User: What surface does this minibinder cover on its target, a BON domain-containing protein from unclassified Elusimicrobiota?

Target: MVDFSRKMDWQINNNVKVELVKRWINVQKLSISSIKGNVEIKGEIEFTGKLAQDKDRTAILNFLKMTDLALRGISNVRSVKWNITGWQRVGNRWIQTTEGQKKEAQQKETVKEQEHGGE

Starting binder: SDEEDEEFIESMLKQAEDLKKMIDYYEKNGENKERIEQLERLYRSMVKEIREISRELAEEEDD

Modelled complex:
């Protein structure tokens, strides 16, 4: 029943979850799987603690970039694929999707301090 | 084999134990409660999965 690949994937899955918690991400909003070291993360990125309410778009994009790098550094991880609401990795950079922009716009009335021309 | 299954279970228990040690360390050092709670939930999930897998291996469906 259980083989080396399944043992490795179980360990990878748990190591990914620990890393995300250390980075203030609510893992209960995510579905995380690993198949032969190919990690997939699905769901919604929700930050925990005080940082949840203060992050702007640029900070979140950089945070996702650094988190992705950290996950790819976990032992035996071959790849990391993200399928999360509002954000997408394109090559080595991150962007906010159209769905994410709509959600931010609904909250826009409370935060209008960004510099001009910033998106 | 039975030997590989036992080694797998032992490895899973070791990982869960290591997580428990990390949680205890964080609690002792006043780490954020939300992070500790998430790690504790993960620990309980790991223990549950270990118990379920161990039971399944003992039964092997052809009892």
């Amino acid at each position: 029943m259980v083989d080396f690949s399944r043992k490795m994937d179980w360990q990878i899955n748990n190591n990914v979850k620990v890393e995300l918690v250390k980075r203030w991400i609510n893992v209960q909003k995510l579905s995380i799987s690993s198949i032969k070291g190919n990690v997939e993360i699905k769901g919604e990125i929700e930050f925990t603690g005080k940082l949840a309410q203060d992050k702007d778009r640029t900070a979140i994009l950089n945070f996702l970039k650094m988190t992705d790098l950290a996950l790819r550094g976990i032992s035996n991880v071959r790849s990391v694929k993200w399928n999360i609401t509002g954000w997408q990795r394109v090559g080595n950079r991150w962007i906010q999707t159209t769905e994410g922009q709509k959600k931010e716009a609904q909250q826009k009335e409370t935060v209008k301090e960004q510099e001009h021309g910033g998106e | 084999s039975d030997e590989e299954d036992e080694e797998f279970i032992e490895s899973m228990l070791k990982q869960a134990e290591d997580l428990k040690k990390m949680i205890d360390y964080y609690e002792k050092n006043g780490e954020n409660k939300e992070r500790i709670e998430q790690l504790e939930r993960l620990y309980r999930s790991m223990v549950k999965e270990i118990r379920e897998i161990s039971r399944e291996l003992a039964e092997e469906e052809d009892d």

Expert: Its two helices cover a mostly helical face running from target K7 and W10 past V18 and V21 to Q28, plus loops bearing W24 and G49. All structures and binding effects here are computed estimates, not measurements.

User: Does the binder swap Q38N weaken or strengthen association?

Expert: It is predicted to weaken it. Q38, in helix 2, rests against target V21 and hydrogen-bonds to the V27 backbone. The shorter amide may not reach here, but the variant's placement is too uncertain to tell.

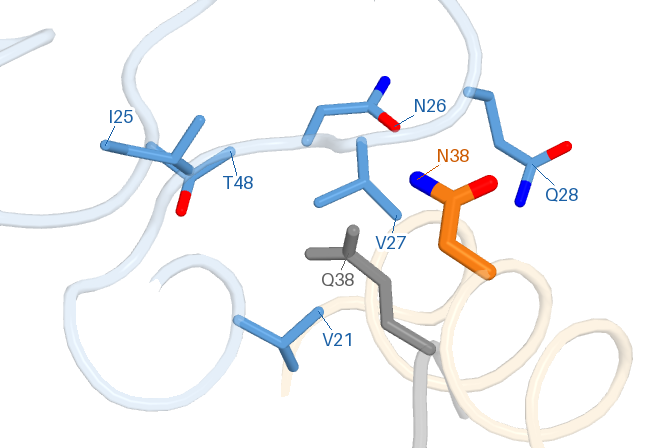
Q38N near target V21 and V27, with the old side chain gray, the new orange and target residues blue. These views use one predicted model apiece and draw its polar contacts as dashes; the text goes by what most predictions agree on, which may be fewer bonds.

User: Is Q15L predicted to be the better binder?

Expert: No, worse. Q15, in helix 1, touches target W10 and hydrogen-bonds to N15 and the Q11 backbone. Leucine cannot make those bonds, which may matter in this setting, though no reliable pose emerges.

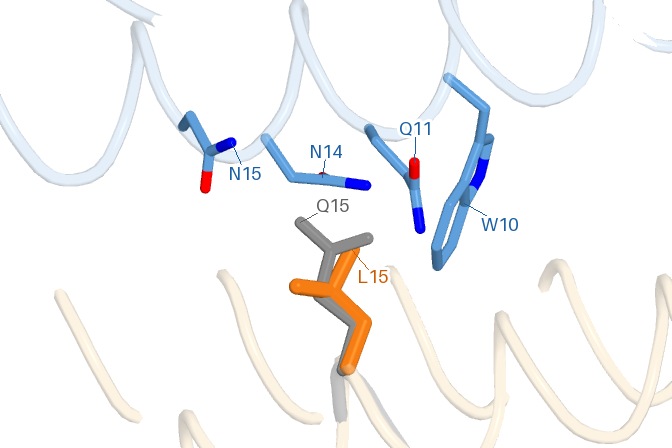
Q15L laid onto the earlier pose, beside target W10, Q11, N14 and N15.

User: Is E34V worth pursuing?

Expert: Not for binding, which is predicted unchanged. Early in helix 2, a hydrogen bond to the target's G49 backbone gives way to packing against T48, apparently an even trade.

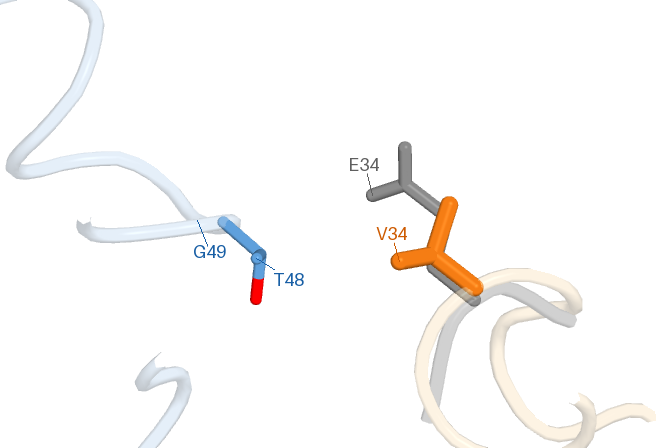
E34V beside target T48 and G49.

User: True or false: R35E with I50F would favor binding.

Expert: False; the prediction worsens. R35 lies against target V21, K22 and W24 and bonds to the K22 backbone, while I50 touches W10. Either charge reversal or added bulk could hurt, and the pose is unresolved.

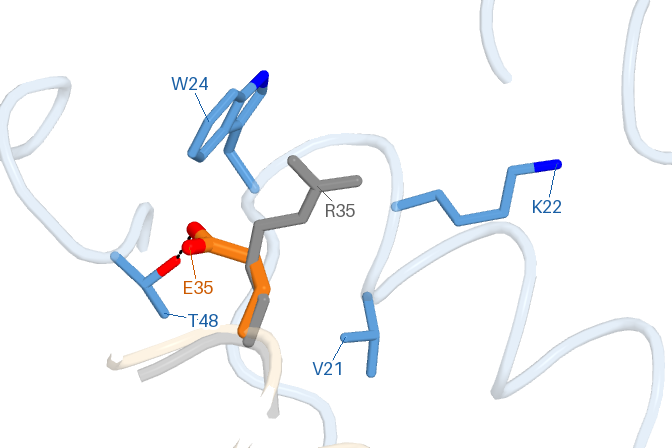
R35E near target V21, K22 and W24.

User: Does binding survive R35Y intact?

Expert: No, predicted binding falls sharply. A rigid ring may fit poorly where arginine reaches the target's K22 backbone, though there is no dependable pose to check.

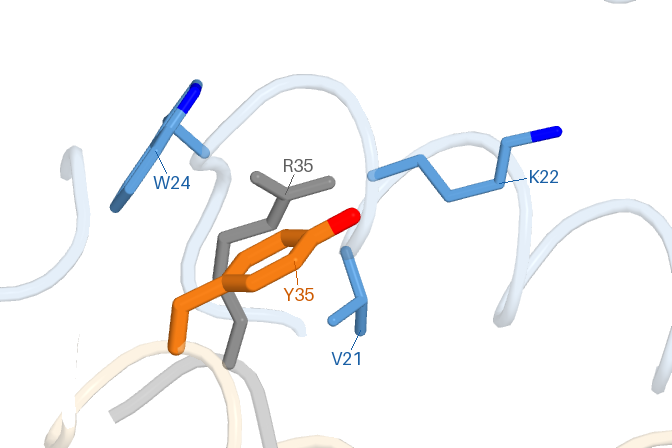
R35Y near target V21, K22 and W24.

User: Do L42Y, M46F and I50V together weaken or strengthen association?

Expert: They greatly weaken it in the prediction. The original helix 2 residues cover target K17, N14 and W10. Two new rings might crowd that face, but the placement is uncertain and no swap is isolated.

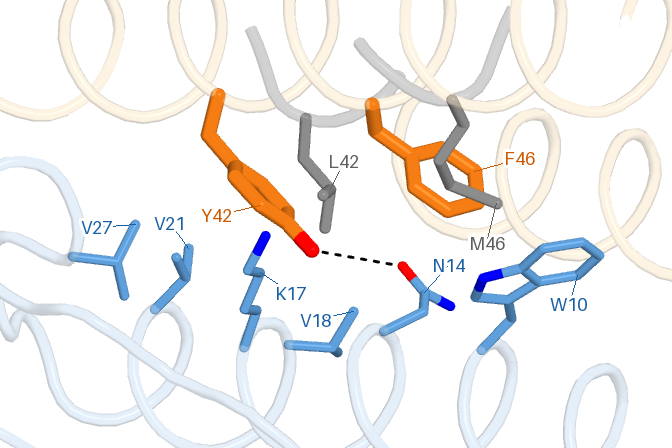
L42Y and M46F near target W10, N14 and K17.

User: Is L39E predicted to bind better?

Expert: No, worse. L39 touches target V18 and V21; glutamate keeps only V21, and binder Q15 also loses contacts. A charge probably suits this nonpolar patch poorly. The starting design remains the baseline.

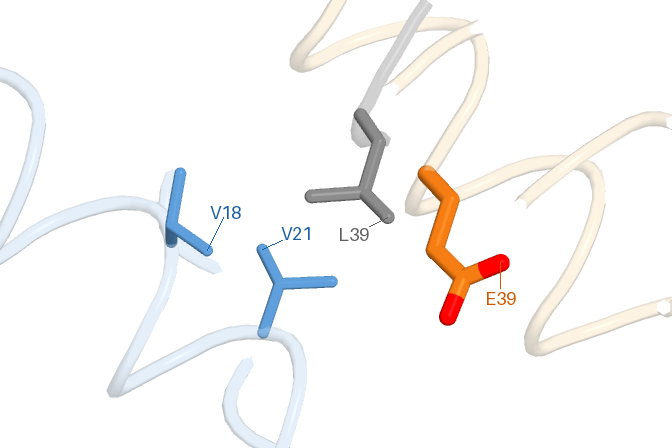
L39E beside target V18 and V21.

User: Is combining D5N, R35Q and Q38N worth pursuing?

Expert: Yes, it is predicted to bind better and becomes the baseline. Binder Q35 bonds to the target's V21 and K22 backbones and retains W24 packing. Binder N38 bonds to target T48, while N5 only grazes the target's N-terminus. Since Q38N alone fares worse, its effect seems to depend on the accompanying swaps.

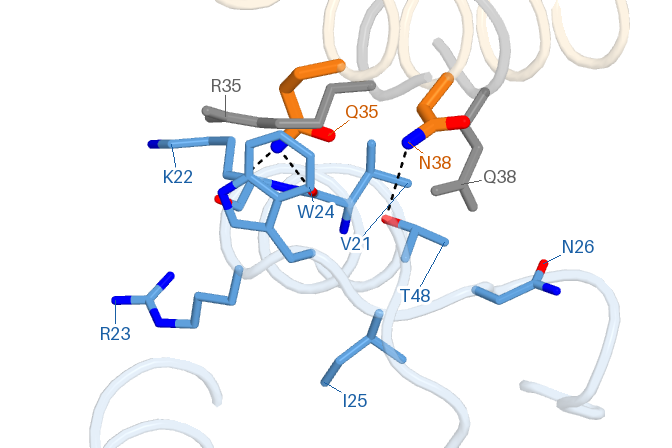
R35Q and Q38N near target V21, K22, W24 and T48.

User: True or false: L39M would favor binding over this baseline.

Expert: True in the prediction, and it is kept. Both side chains touch target V21. Elsewhere, binder N5 gains a bond to target K7 and binder M22 meets target K22, while some W10 contacts disappear. Flexible, nonpolar methionine may let the helices settle differently.

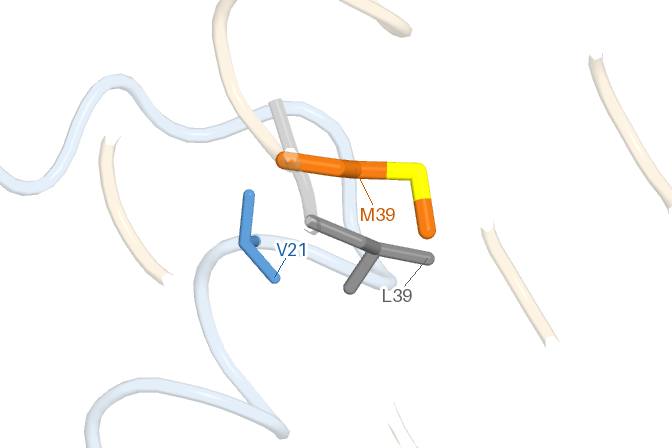
L39M beside target V21.

User: Does binding survive N32S with E34D intact?

Expert: Yes, and it is predicted to improve, so both join the baseline. E34 sits near the like-charged target E46; the shorter D34 avoids that, keeps touching target T48 and bonds to the G49 backbone. Binder loop residue 32 eases away from G49. Binder E31 and N38 gain bonds to target W24 and the V27 backbone, respectively. Reduced repulsion may help, but neither swap is tested alone.

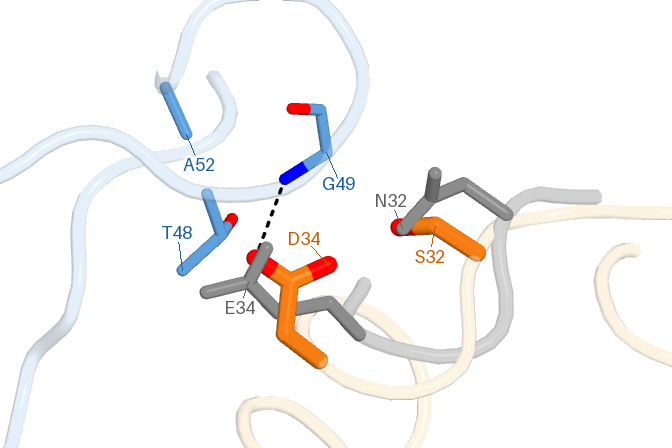
E34D and N32S near target T48, G49 and A52.

User: Does E4D weaken or strengthen association?

Expert: Neither, by prediction. In helix 1, glutamate only brushes target M1 and K7, and aspartate only K7, so little seems at stake.

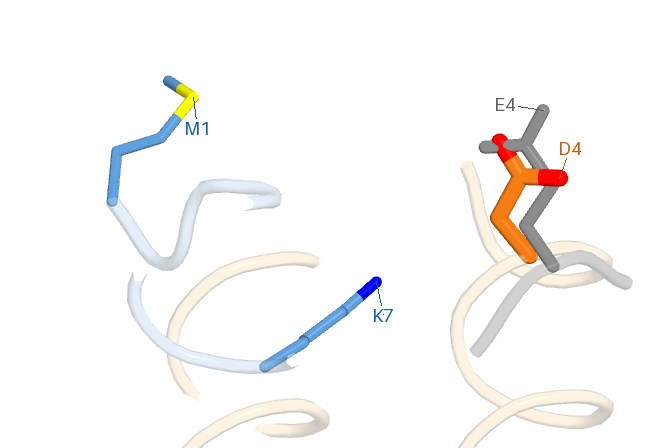
E4D near target M1 and K7.

User: Is the variant with Q15L, E40K and E49Q predicted to be better?

Expert: No, comparable. L15 replaces a hydrogen bond to target N15 with packing against N14, N15 and V18. Binder position 40 makes no lasting contact, and Q49 preserves glutamate's bond to target N14.

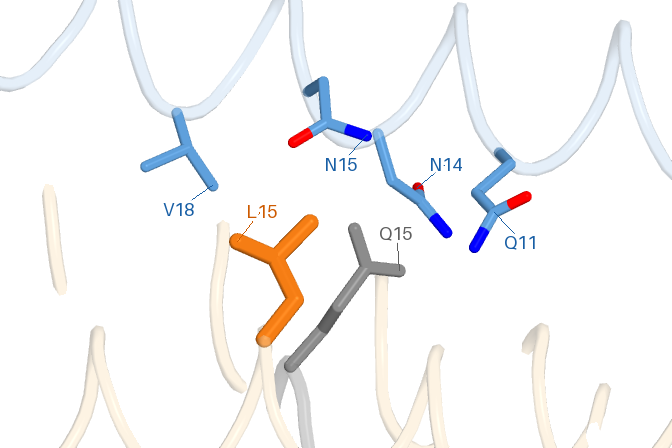
Q15L beside target N14, N15 and V18.

User: Is E40K alone worth pursuing?

Expert: Not for binding; the prediction holds level. Neither side chain at this helix 2 position engages the target consistently, which probably makes the charge reversal harmless.

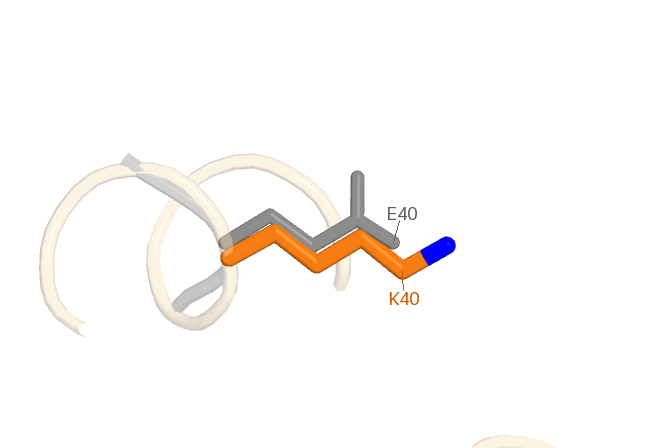
E40K, with no target residue close enough to draw.

User: True or false: D2L would favor binding.

Expert: False; predicted binding is unaffected. At the start of helix 1, neither aspartate nor leucine finds a regular partner on the target.

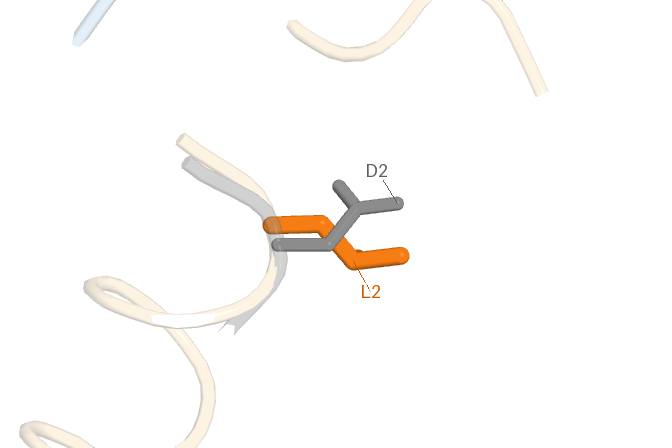
D2L, with no target residue close enough to draw.

User: Does binding survive Y26F with E49Q intact?

Expert: Yes, intact in the prediction. Neither ring at binder position 26 stays in contact with the target. Q49 still bonds to target N14, suggesting that this bond needs no charge.

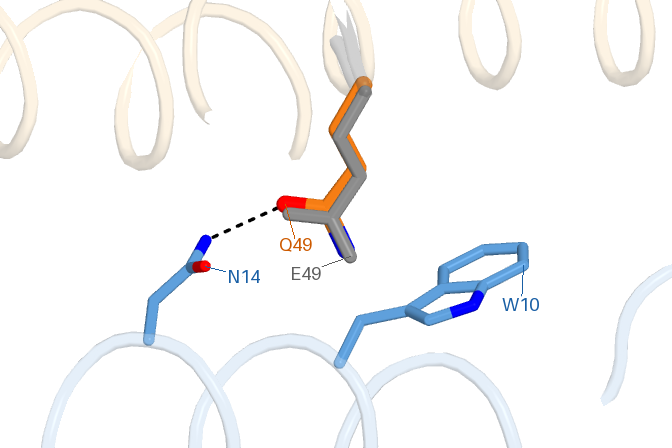
E49Q near target W10 and N14.

User: Does Q15L with E40K weaken or strengthen association?

Expert: It is predicted to do neither. Leucine again trades the target N15 bond for packing on N14, N15 and V18, with K40 uninvolved. Q15 has fewer contacts to lose in this baseline, which may explain why Q15L is costly in the starting design but tolerated here.

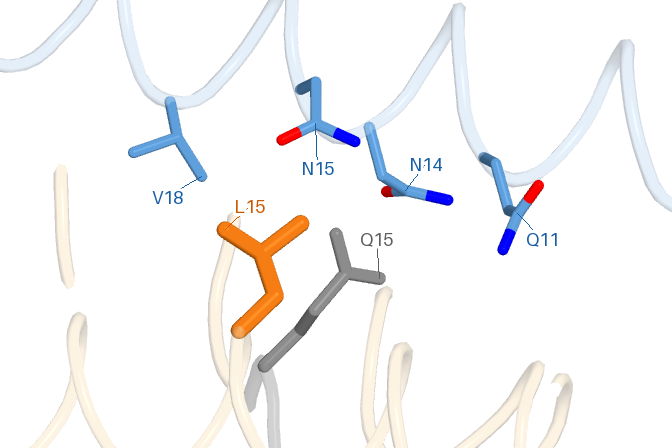
Q15L near target Q11, N14, N15 and V18.

User: Is the variant with F8L, N38I and E49F predicted to be better?

Expert: No, far worse. L8 loses phenylalanine's contact with target W10. I38 touches target N26 and T48 but gives up V21 and the backbone bonds to I25 and V27. F49 exchanges the target N14 bond for W10 packing. Binder E31 and D34 also lose their grip on the loops. Lost hydrogen bonds are a plausible cause, but the swaps cannot be separated.

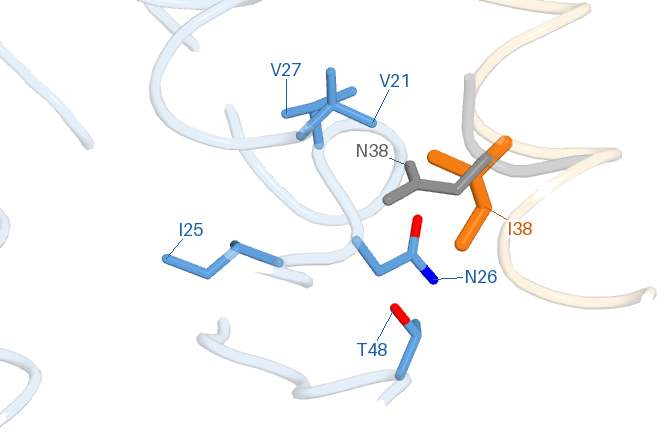
N38I near target V21, I25, N26, V27 and T48.

User: Is Y26F with R41A worth pursuing?

Expert: Not for binding, which is expected to stay about the same. F26 remains clear of the target, and in helix 2 alanine still touches target Q28, so arginine's length and charge appear dispensable.

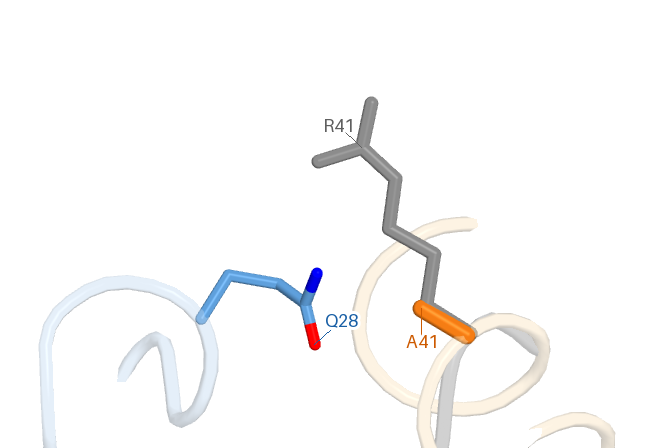
R41A beside target Q28.

User: Which design is best overall?

Expert: The baseline carrying D5N, N32S, E34D, R35Q, Q38N and L39M. It is predicted to bind far better than the start, with a confidently modelled interface.

Final binder: SDEENEEFIESMLKQAEDLKKMIDYYEKNGESKDQIENMERLYRSMVKEIREISRELAEEEDD

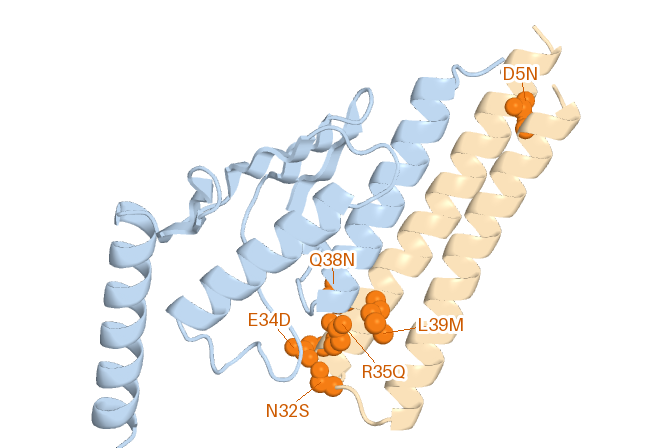
The final complex, with target pale blue, binder pale orange and changed side chains as orange spheres.

User: What does this target want from a binder?

Expert: The predictions favor compact polar side chains near the target's W24 and T48 loops. Binder D34, Q35 and N38 all bond to exposed target backbone there, though their benefit appears only in combinations. Beside target V21, binder position 39 favors a flexible nonpolar residue, with methionine ahead of leucine.

Along the target helix, binder L42 covers K17, V18 and V21, M46 meets N14, and F8 and I53 flank W10. Binder position 49 bonds to target N14 as either glutamate or glutamine. Positions 2, 4, 26, 40 and 41 tolerate the swaps tried, while tolerance at 15 depends on the background.

The predictions disfavor tyrosine at binder position 35 and glutamate at 39. Rings at 42 and 46, glutamate at 35, and nonpolar replacements at 38 and 49 also warrant caution, although that evidence comes only from combined swaps.